# Mutating a nanobody against an archaeal DUF2283 protein

The target is a DUF2283 domain-containing protein from Archaea.

Target sequence: MTEDDGDGVTARYYEAGGERVLTFERDGRTAALAQNSEGYAMVTVRPDPDGDELERYYGFDMALDHAAERLGVHVADLPVPDEAADMGM

Starting nanobody, numbered sequentially rather than by an antibody scheme: QVQLVESGGGLVQAGGSLRLSCAASGITFDLYTMAWYRQDPGKQRALVARIGVFGRTKYDDSVKGRFTISRDNAKNTVHLQMNSLKPEDTAVYYCNAINDLTPDEYWGQGTQVTVSS

Backbone model:
């Protein structure tokens, strides 16, 4: 589990249940990105790690932008851990 | 129709530099994640560098600090600046484009990079 912080945003990365999971939290707001750990897989955006899918993306940057919108920050301000940097297709 | 056209490859001495360019046409460029892959004979293509729609980059560990990927959305181009080249960098390099929102993916024809001792 890896944790990063920027602009009051806390990021966590972990792998569980066959998924790569990247979560963000800011001021009680959350967003999560999930991608299957193996094979061809889109990145899903969820309100939290266990929540229902809001949208899915082929590219990491658009998934991150969706998460940033939920947190009220710019996508460039999200603190992406190195372990998550290759998420997306 | 969609085209990705690579240029800038060639023969260079070890320690030298090359700048690869990829010109894209027929796509809405700012919706695409762009990348450079390399292919060695008998192997699958391997990611060298990737740049996202908003400029986030990822590099293979073997090229970090030596290669820089960049994009120019006004010109629909992506570049790979290759510095401190080594003989092991010798390969065919391919431009790749993946739409962030749809299943569209495109490849260029490749450009040869050869680094001599």
């Amino acid at each position: 589990m890896t944790e990063d912080d920027g602009d009051g945003v806390t990021a966590r990365y972990y792998e569980a249940g066959g998924e790569r999971v990247l979560t963000f939290e800011r001021d009680g707001r959350t967003a999560a990105l999930a991608q299957n750990s193996e094979g061809y897989a889109m990145v899903t955006v969820r309100p939290d790690p266990d929540g229902d899918e809001l949208e899915r993306y082929y590219g990491f940057d658009m998934a991150l932008d969706h998460a940033a919108e939920r947190l009220g920050v710019h996508v460039a301000d999200l603190p992406v851990p190195d372990e998550a940097a290759d998420m997306g297709m | 129709q969609v085209q990705l056209v690579e240029s800038g490859g060639g023969l260079v001495q070890a320690g030298g530099s090359l700048r690869l360019s990829c010109a894209a046409s027929g796509i809405t460029f700012d919706l695409y994640t762009m990348a450079w892959y390399r292919q060695d004979p008998g192997k699958q293509r391997a990611l060298v560098a990737r740049i996202g729609v908003f400029g986030r980059t990822k590099y293979d560990d073997s090229v970090k600090g030596r290669f820089t990927i960049s994009r120019d959305n006004a010109k629909n181009t992506v570049h790979l600046q290759m510095n401190s080249l080594k003989p092991e960098d010798t390969a065919v390099y391919y431009c790749n484009a993946i739409n962030d929102l749809t299943p569209d993916e495109y490849w260029g024809q490749g450009t040869q990079v050869t680094v001599s001792s």

All the structures and binding outcomes described here come from computation, and none has been measured.

Variant 1. G52N is predicted to weaken binding greatly relative to the starting nanobody, which is our reference until a better design replaces it. Gly52 sits in CDR2 and only grazes the target's Asp61, yet with asparagine there the nanobody cannot be placed reliably on the target. Binder residues 53 to 55 all hydrogen-bond to that aspartate through their backbone, so glycine probably provides either the room or the backbone geometry this turn needs.

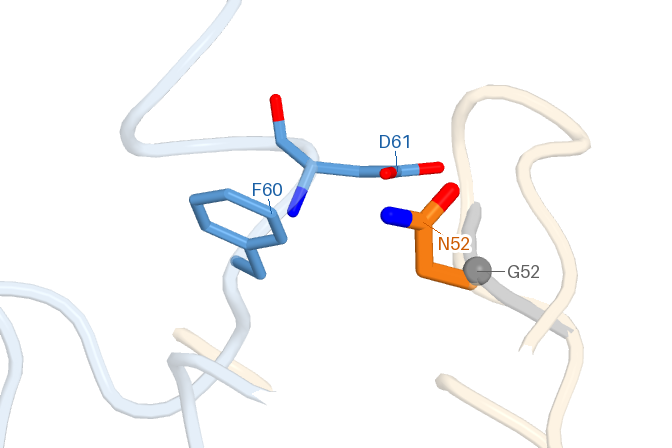
G52N is overlaid on the reference pose near target Phe60 and Asp61, with the old residue in gray, the new side chain in orange and target residues in blue. These views use one predicted model apiece and draw its polar contacts as dashes; the discussion ignores those that don't recur across predictions.

Variant 2. T102G, in CDR3, has a negative predicted effect, and the threonine stays. Both the old and the new residue make only glancing contact with target Tyr58, so the contacts do not explain the loss. One possibility is that glycine loosens the loop just beside the binder's Asp100 and Leu101, which lie directly against the target.

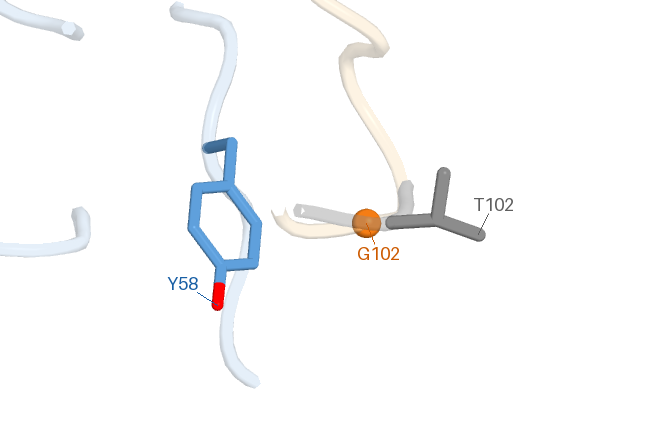
T102G is shown beside target Tyr58.

Variant 3. D100H is far inferior to the reference by the score. Asp100 of CDR3 pairs its backbone with that of target Tyr58 and Gly59, rests against Gly59 and Met62, and hydrogen-bonds to the Met62 backbone. The histidine variant yields no trustworthy complex. A small carboxylate is well suited to accepting hydrogen bonds from exposed amides at the start of a helix, and a bulkier, mostly neutral ring is probably a poor substitute.

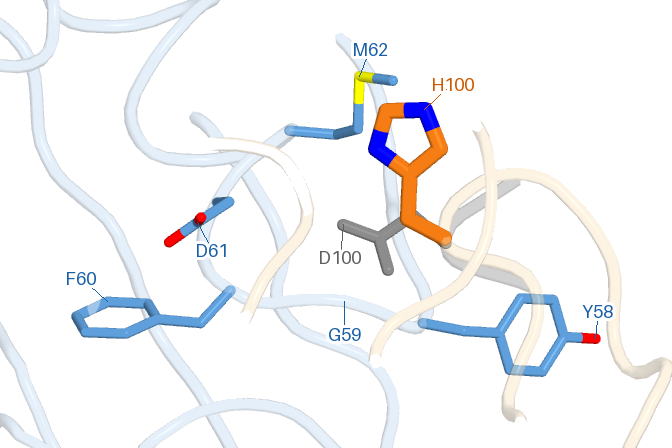
D100H is superposed on the reference pose, alongside target residues Tyr58 through Met62.

Variant 4. L31P+N99I is predicted to weaken binding severely. In the reference, Leu31 of CDR1 just brushes target Met62, and Asn99 of CDR3 does the same at target Tyr58. With both replaced, the binding mode becomes uncertain. Proline might distort CDR1, or isoleucine might remove polar interactions that shape CDR3, but the pair does not tell us which mutation is responsible.

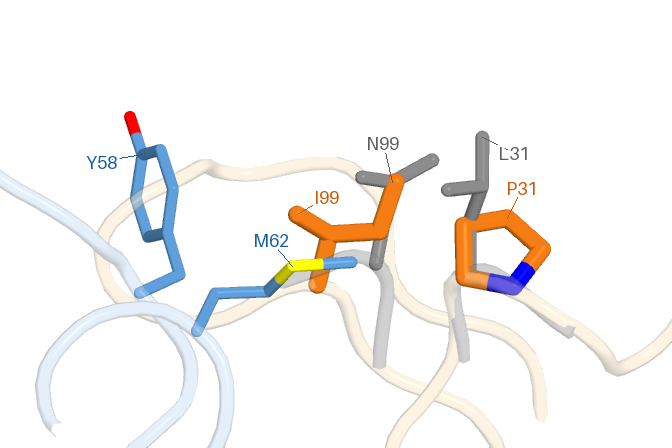
L31P+N99I is laid onto the reference pose, with target Tyr58 and Met62.

Variant 5. For L101W, the predicted effect is strongly negative. The binder's Leu101, in CDR3, nestles against target Tyr57 and Met62, a natural match of an aliphatic side chain with an aromatic ring and a thioether. With tryptophan, no dependable placement emerges. Indole is also hydrophobic, so its size and flat shape are the likelier problems.

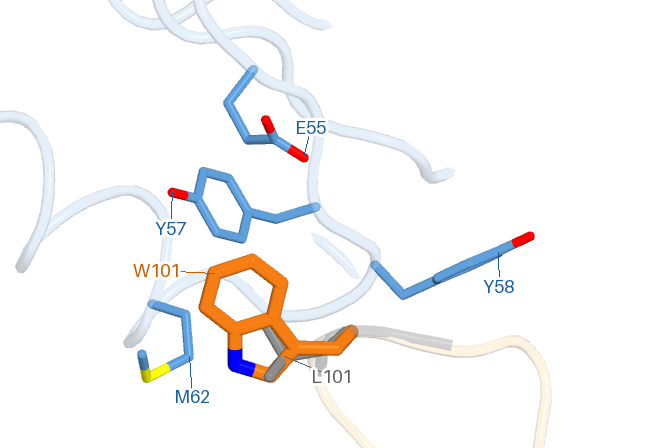
L101W is shown with target Glu55, Tyr57, Tyr58 and Met62.

Variant 6. G52L+I98F comes out far inferior by the score. The original residues touch the target only lightly, Gly52 at target Asp61 and Ile98 of CDR3 at target Tyr58 and Met89. The variant's complex is too uncertain for new contacts to be read. Losing the glycine could be enough, given G52N, so we cannot judge phenylalanine at 98 on its own.

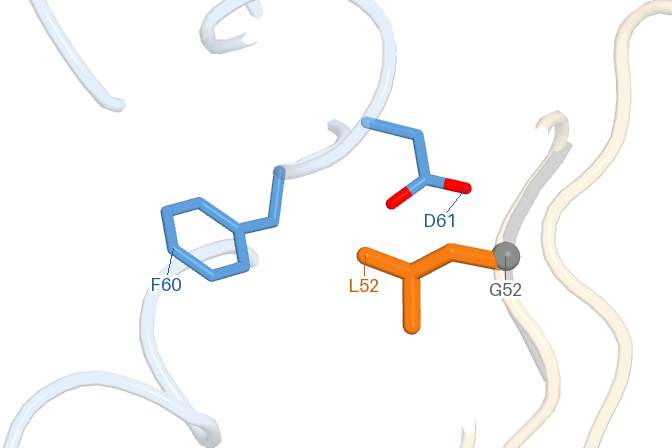
G52L is overlaid on the reference pose, next to target Phe60 and Asp61.

Variant 7. G52L+L101G has a large negative predicted effect, leaving the starting nanobody as the reference. One mutation adds bulk where CDR2 skims target Asp61, and the other removes the CDR3 side chain that lies against target Tyr57 and Met62. No convincing docked arrangement remains. Either change could plausibly do harm, and their shares cannot be separated.

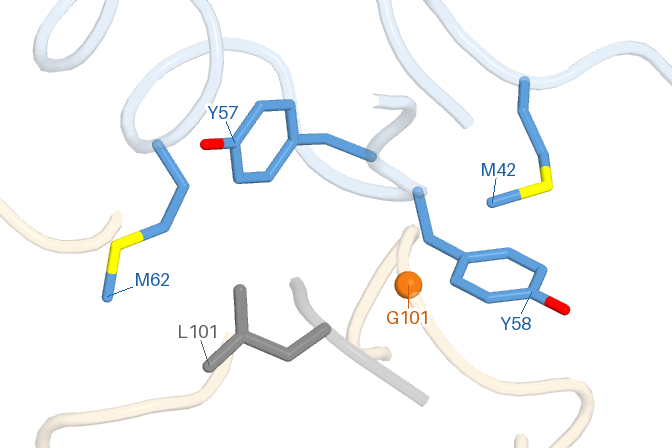
L101G is placed on the reference pose, among target Met42, Tyr57, Tyr58 and Met62.

Variant 8. I98R is predicted to strengthen binding, and this design becomes the reference. Whereas Ile98 scarcely reaches target Tyr58 and Met89, Arg98 hydrogen-bonds to target Tyr40 and packs against Met89. The gain probably reflects reach, since arginine can lay its long side chain along the methionine while offering a polar tip to the tyrosine.

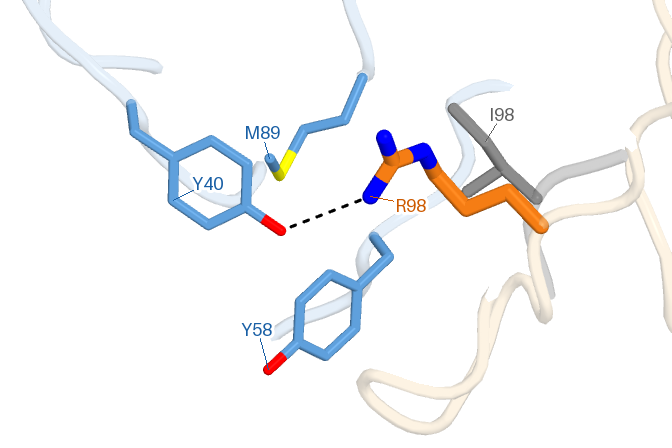
I98R is shown with target Tyr40, Tyr58 and Met89.

Variant 9. R98K is inferior by the score to the new reference, so arginine is retained. Lysine loses both the hydrogen bond to target Tyr40 and the packing against target Met89, and finds no stable contact in their place. Positive charge alone therefore seems insufficient. Arginine's extra length and its broad, flat guanidinium group are more likely to be what matters.

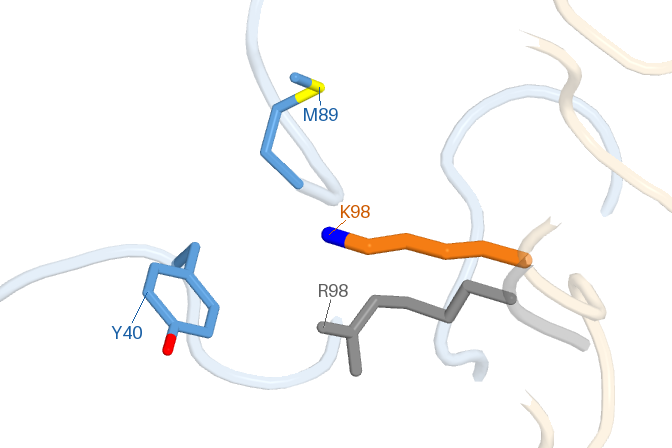
R98K appears near target Tyr40 and Met89.

Variant 10. V53I+D100E has a positive predicted effect, and both mutations join Arg98 in the reference. In CDR2, Ile53 keeps valine's backbone hydrogen bond to target Asp61 and its packing against Asp61 and Met62. In CDR3, Glu100 preserves aspartate's contacts with target Gly59 and Met62, and now also packs against Asp61 and hydrogen-bonds to its backbone, although this brings like charges close together. The backbone pairing with target Tyr58 is absent in this model. Elsewhere, the binder's Arg98 gains a hydrogen bond to the backbone of target Met89, its Arg50 loses one to the backbone of target Met87, and its Phe54 gives up a backbone hydrogen bond to target Asp61 and packing against Met62. The longer glutamate may engage the start of the target helix more fully, but neither mutation is tested alone, so the credit belongs to the pair.

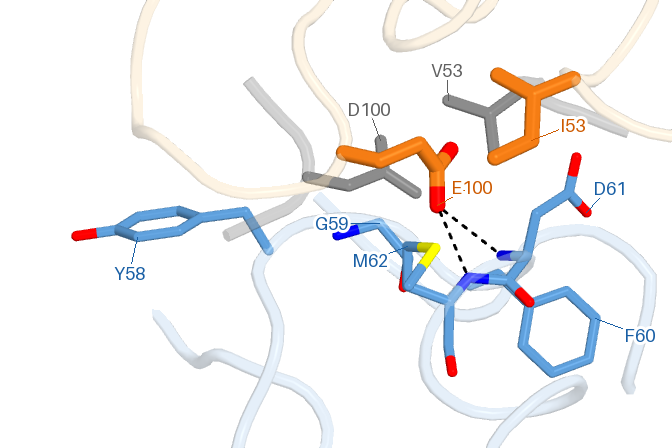
V53I+D100E is shown against target residues Tyr58 through Met62.

Variant 11. K58L is superior by the score and is carried forward. In the reference, Lys58 of CDR2 rests on target Ala85, while leucine covers both Ala85 and Asp86. The binder's Arg50 also regains a hydrogen bond to the target's Ala85 backbone that was present in the starting model. One might expect lysine to be preferred near an aspartate, but it forms no salt bridge here. A compact nonpolar side chain may fit this surface better and cost less to take out of water.

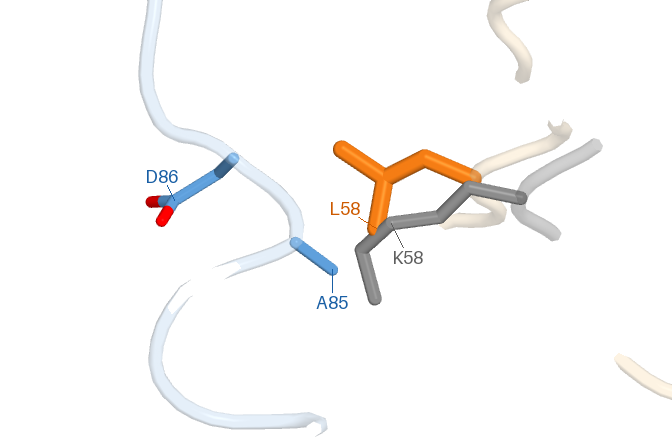
K58L is shown beside target Ala85 and Asp86.

Variant 12. G52Y is predicted to weaken binding sharply, and the reference keeps its glycine. Tyrosine turns a marginal contact with target Asp61 into real packing and hydrogen-bonds to the backbone of target Ala85. Meanwhile the binder's Arg50 loses its own bond to that backbone, and its Glu100 no longer holds its charge near target Asp61. The added contacts and the apparent relief of repulsion would not lead us to expect this outcome. Taken with G52N, it suggests that a side chain at 52 disturbs how the surrounding loops sit.

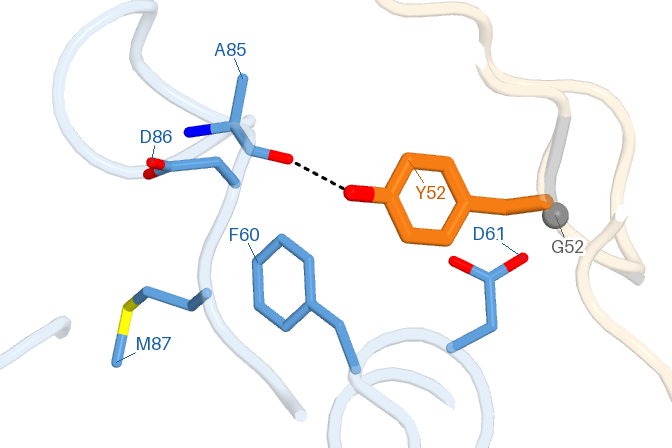
G52Y is shown among target Phe60, Asp61, Ala85, Asp86 and Met87.

Variant 13. With R98V, the predicted effect is negative, and the mutation is dropped. In the current reference Arg98 packs against target Met89, though its earlier hydrogen bonds are no longer seen. Valine hardly reaches the methionine, and the bond from the binder's Arg50 to the target's Ala85 backbone also disappears. As with the original isoleucine, a short branched side chain seems unable to span the gap.

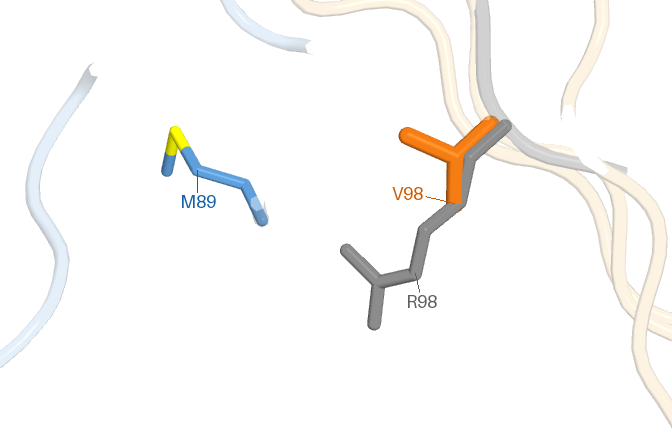
R98V appears next to target Met89.

Variant 14. E100F is, by the score, far inferior to the reference. There, Glu100 pairs its backbone with target Tyr58 and Gly59, packs against Gly59, Asp61 and Met62, and hydrogen-bonds to the backbone of Asp61 and Met62. Phenylalanine leaves the complex without a reliable geometry. It removes the like-charge pairing with target Asp61, but its ring cannot replace a carboxylate's hydrogen bonds. Together with D100H, this points to a polar site that accommodates rings poorly.

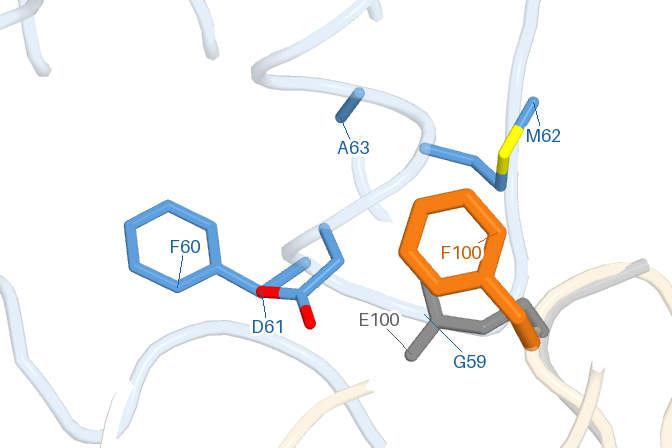
E100F is superposed on the reference pose, with target residues Gly59 through Ala63.

Variant 15. T102S has an essentially neutral predicted effect, so the reference is unchanged. Serine, like threonine, only skirts target Tyr58. The threonine methyl group appears dispensable, while the earlier loss with glycine suggests that having a small side chain here helps to steady CDR3.

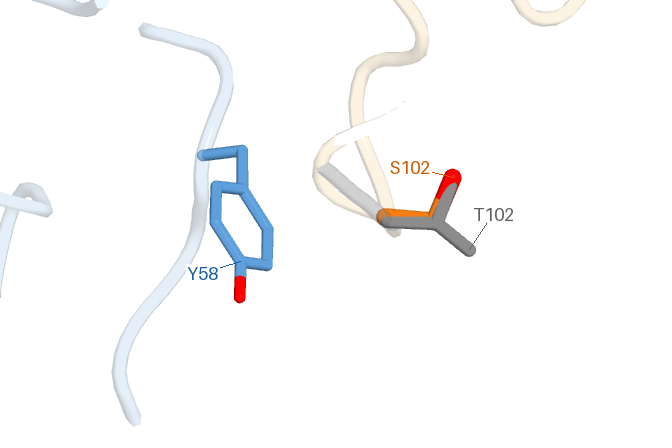
T102S is shown near target Tyr58.

Variant 16. L101Y is predicted to weaken binding and is not kept. Leucine contacts both Tyr57 and Met62 of the target, whereas tyrosine retains only Met62. The binder's Phe54 picks up packing against that methionine, evidently without making up the difference. The penalty is milder than the one tryptophan incurred in the starting design, but both results suggest that this patch fits leucine better than a large aromatic ring.

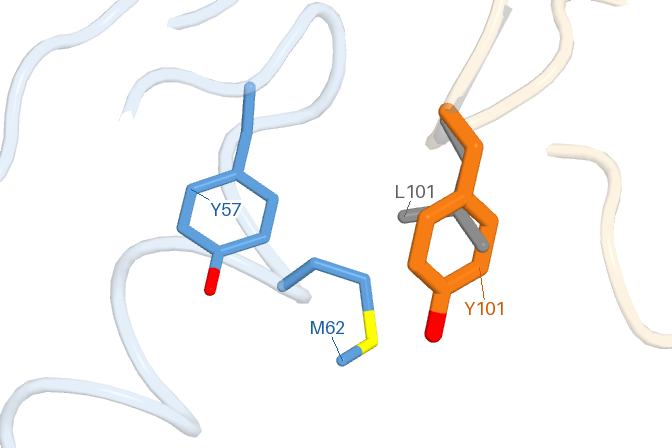
L101Y is shown with target Tyr57 and Met62.

The best design overall is variant 11, which carries V53I+K58L+I98R+D100E. It is far superior to the starting nanobody by the score, and its interface is predicted with confidence.

Final sequence: QVQLVESGGGLVQAGGSLRLSCAASGITFDLYTMAWYRQDPGKQRALVARIGIFGRTLYDDSVKGRFTISRDNAKNTVHLQMNSLKPEDTAVYYCNARNELTPDEYWGQGTQVTVSS

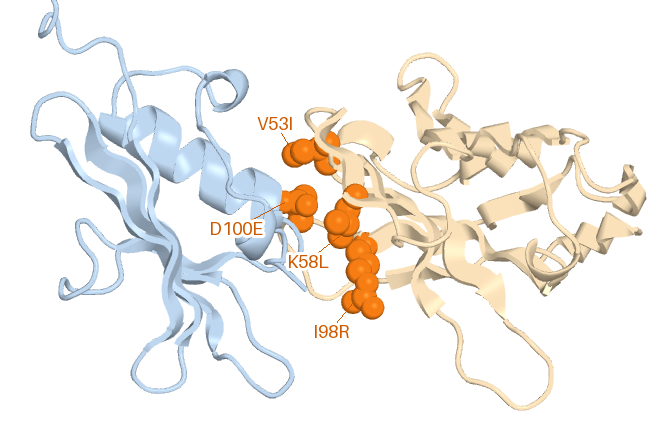
The whole final complex has the target in pale blue and the nanobody in pale orange, with the side chains of V53I+K58L+I98R+D100E as orange spheres.

The predictions favor a binder that brings CDR2 and CDR3 together around target Tyr57 to Met62, where a loop runs into a helix. In CDR3, they favor a carboxylate at 100, which hydrogen-bonds to the target backbone despite the nearby negative charge. Aspartate serves, and glutamate does better when introduced together with Ile53. Leucine is preferred at 101, against target Tyr57 and Met62, and arginine at 98, where it reaches target Met89. The binder's Pro103, never varied, rests on target Tyr58.

In CDR2, the preferred arrangement is glycine at 52, a branched aliphatic residue at 53 against target Asp61 and Met62, and leucine rather than lysine at 58, over target Ala85 and Asp86. The binder's Arg50 bonds to the target's Ala85 backbone, its Phe54 lies against target Asp61, Asp65 and Val75, and its Arg56 against target Val80, though no alternatives are tested at these positions.

The predictions argue most strongly against adding a side chain at binder position 52, a ring at 100 or tryptophan at 101. They also disfavor tyrosine at 101, lysine or short branched residues at 98, and glycine at 102, where threonine and serine do about equally well.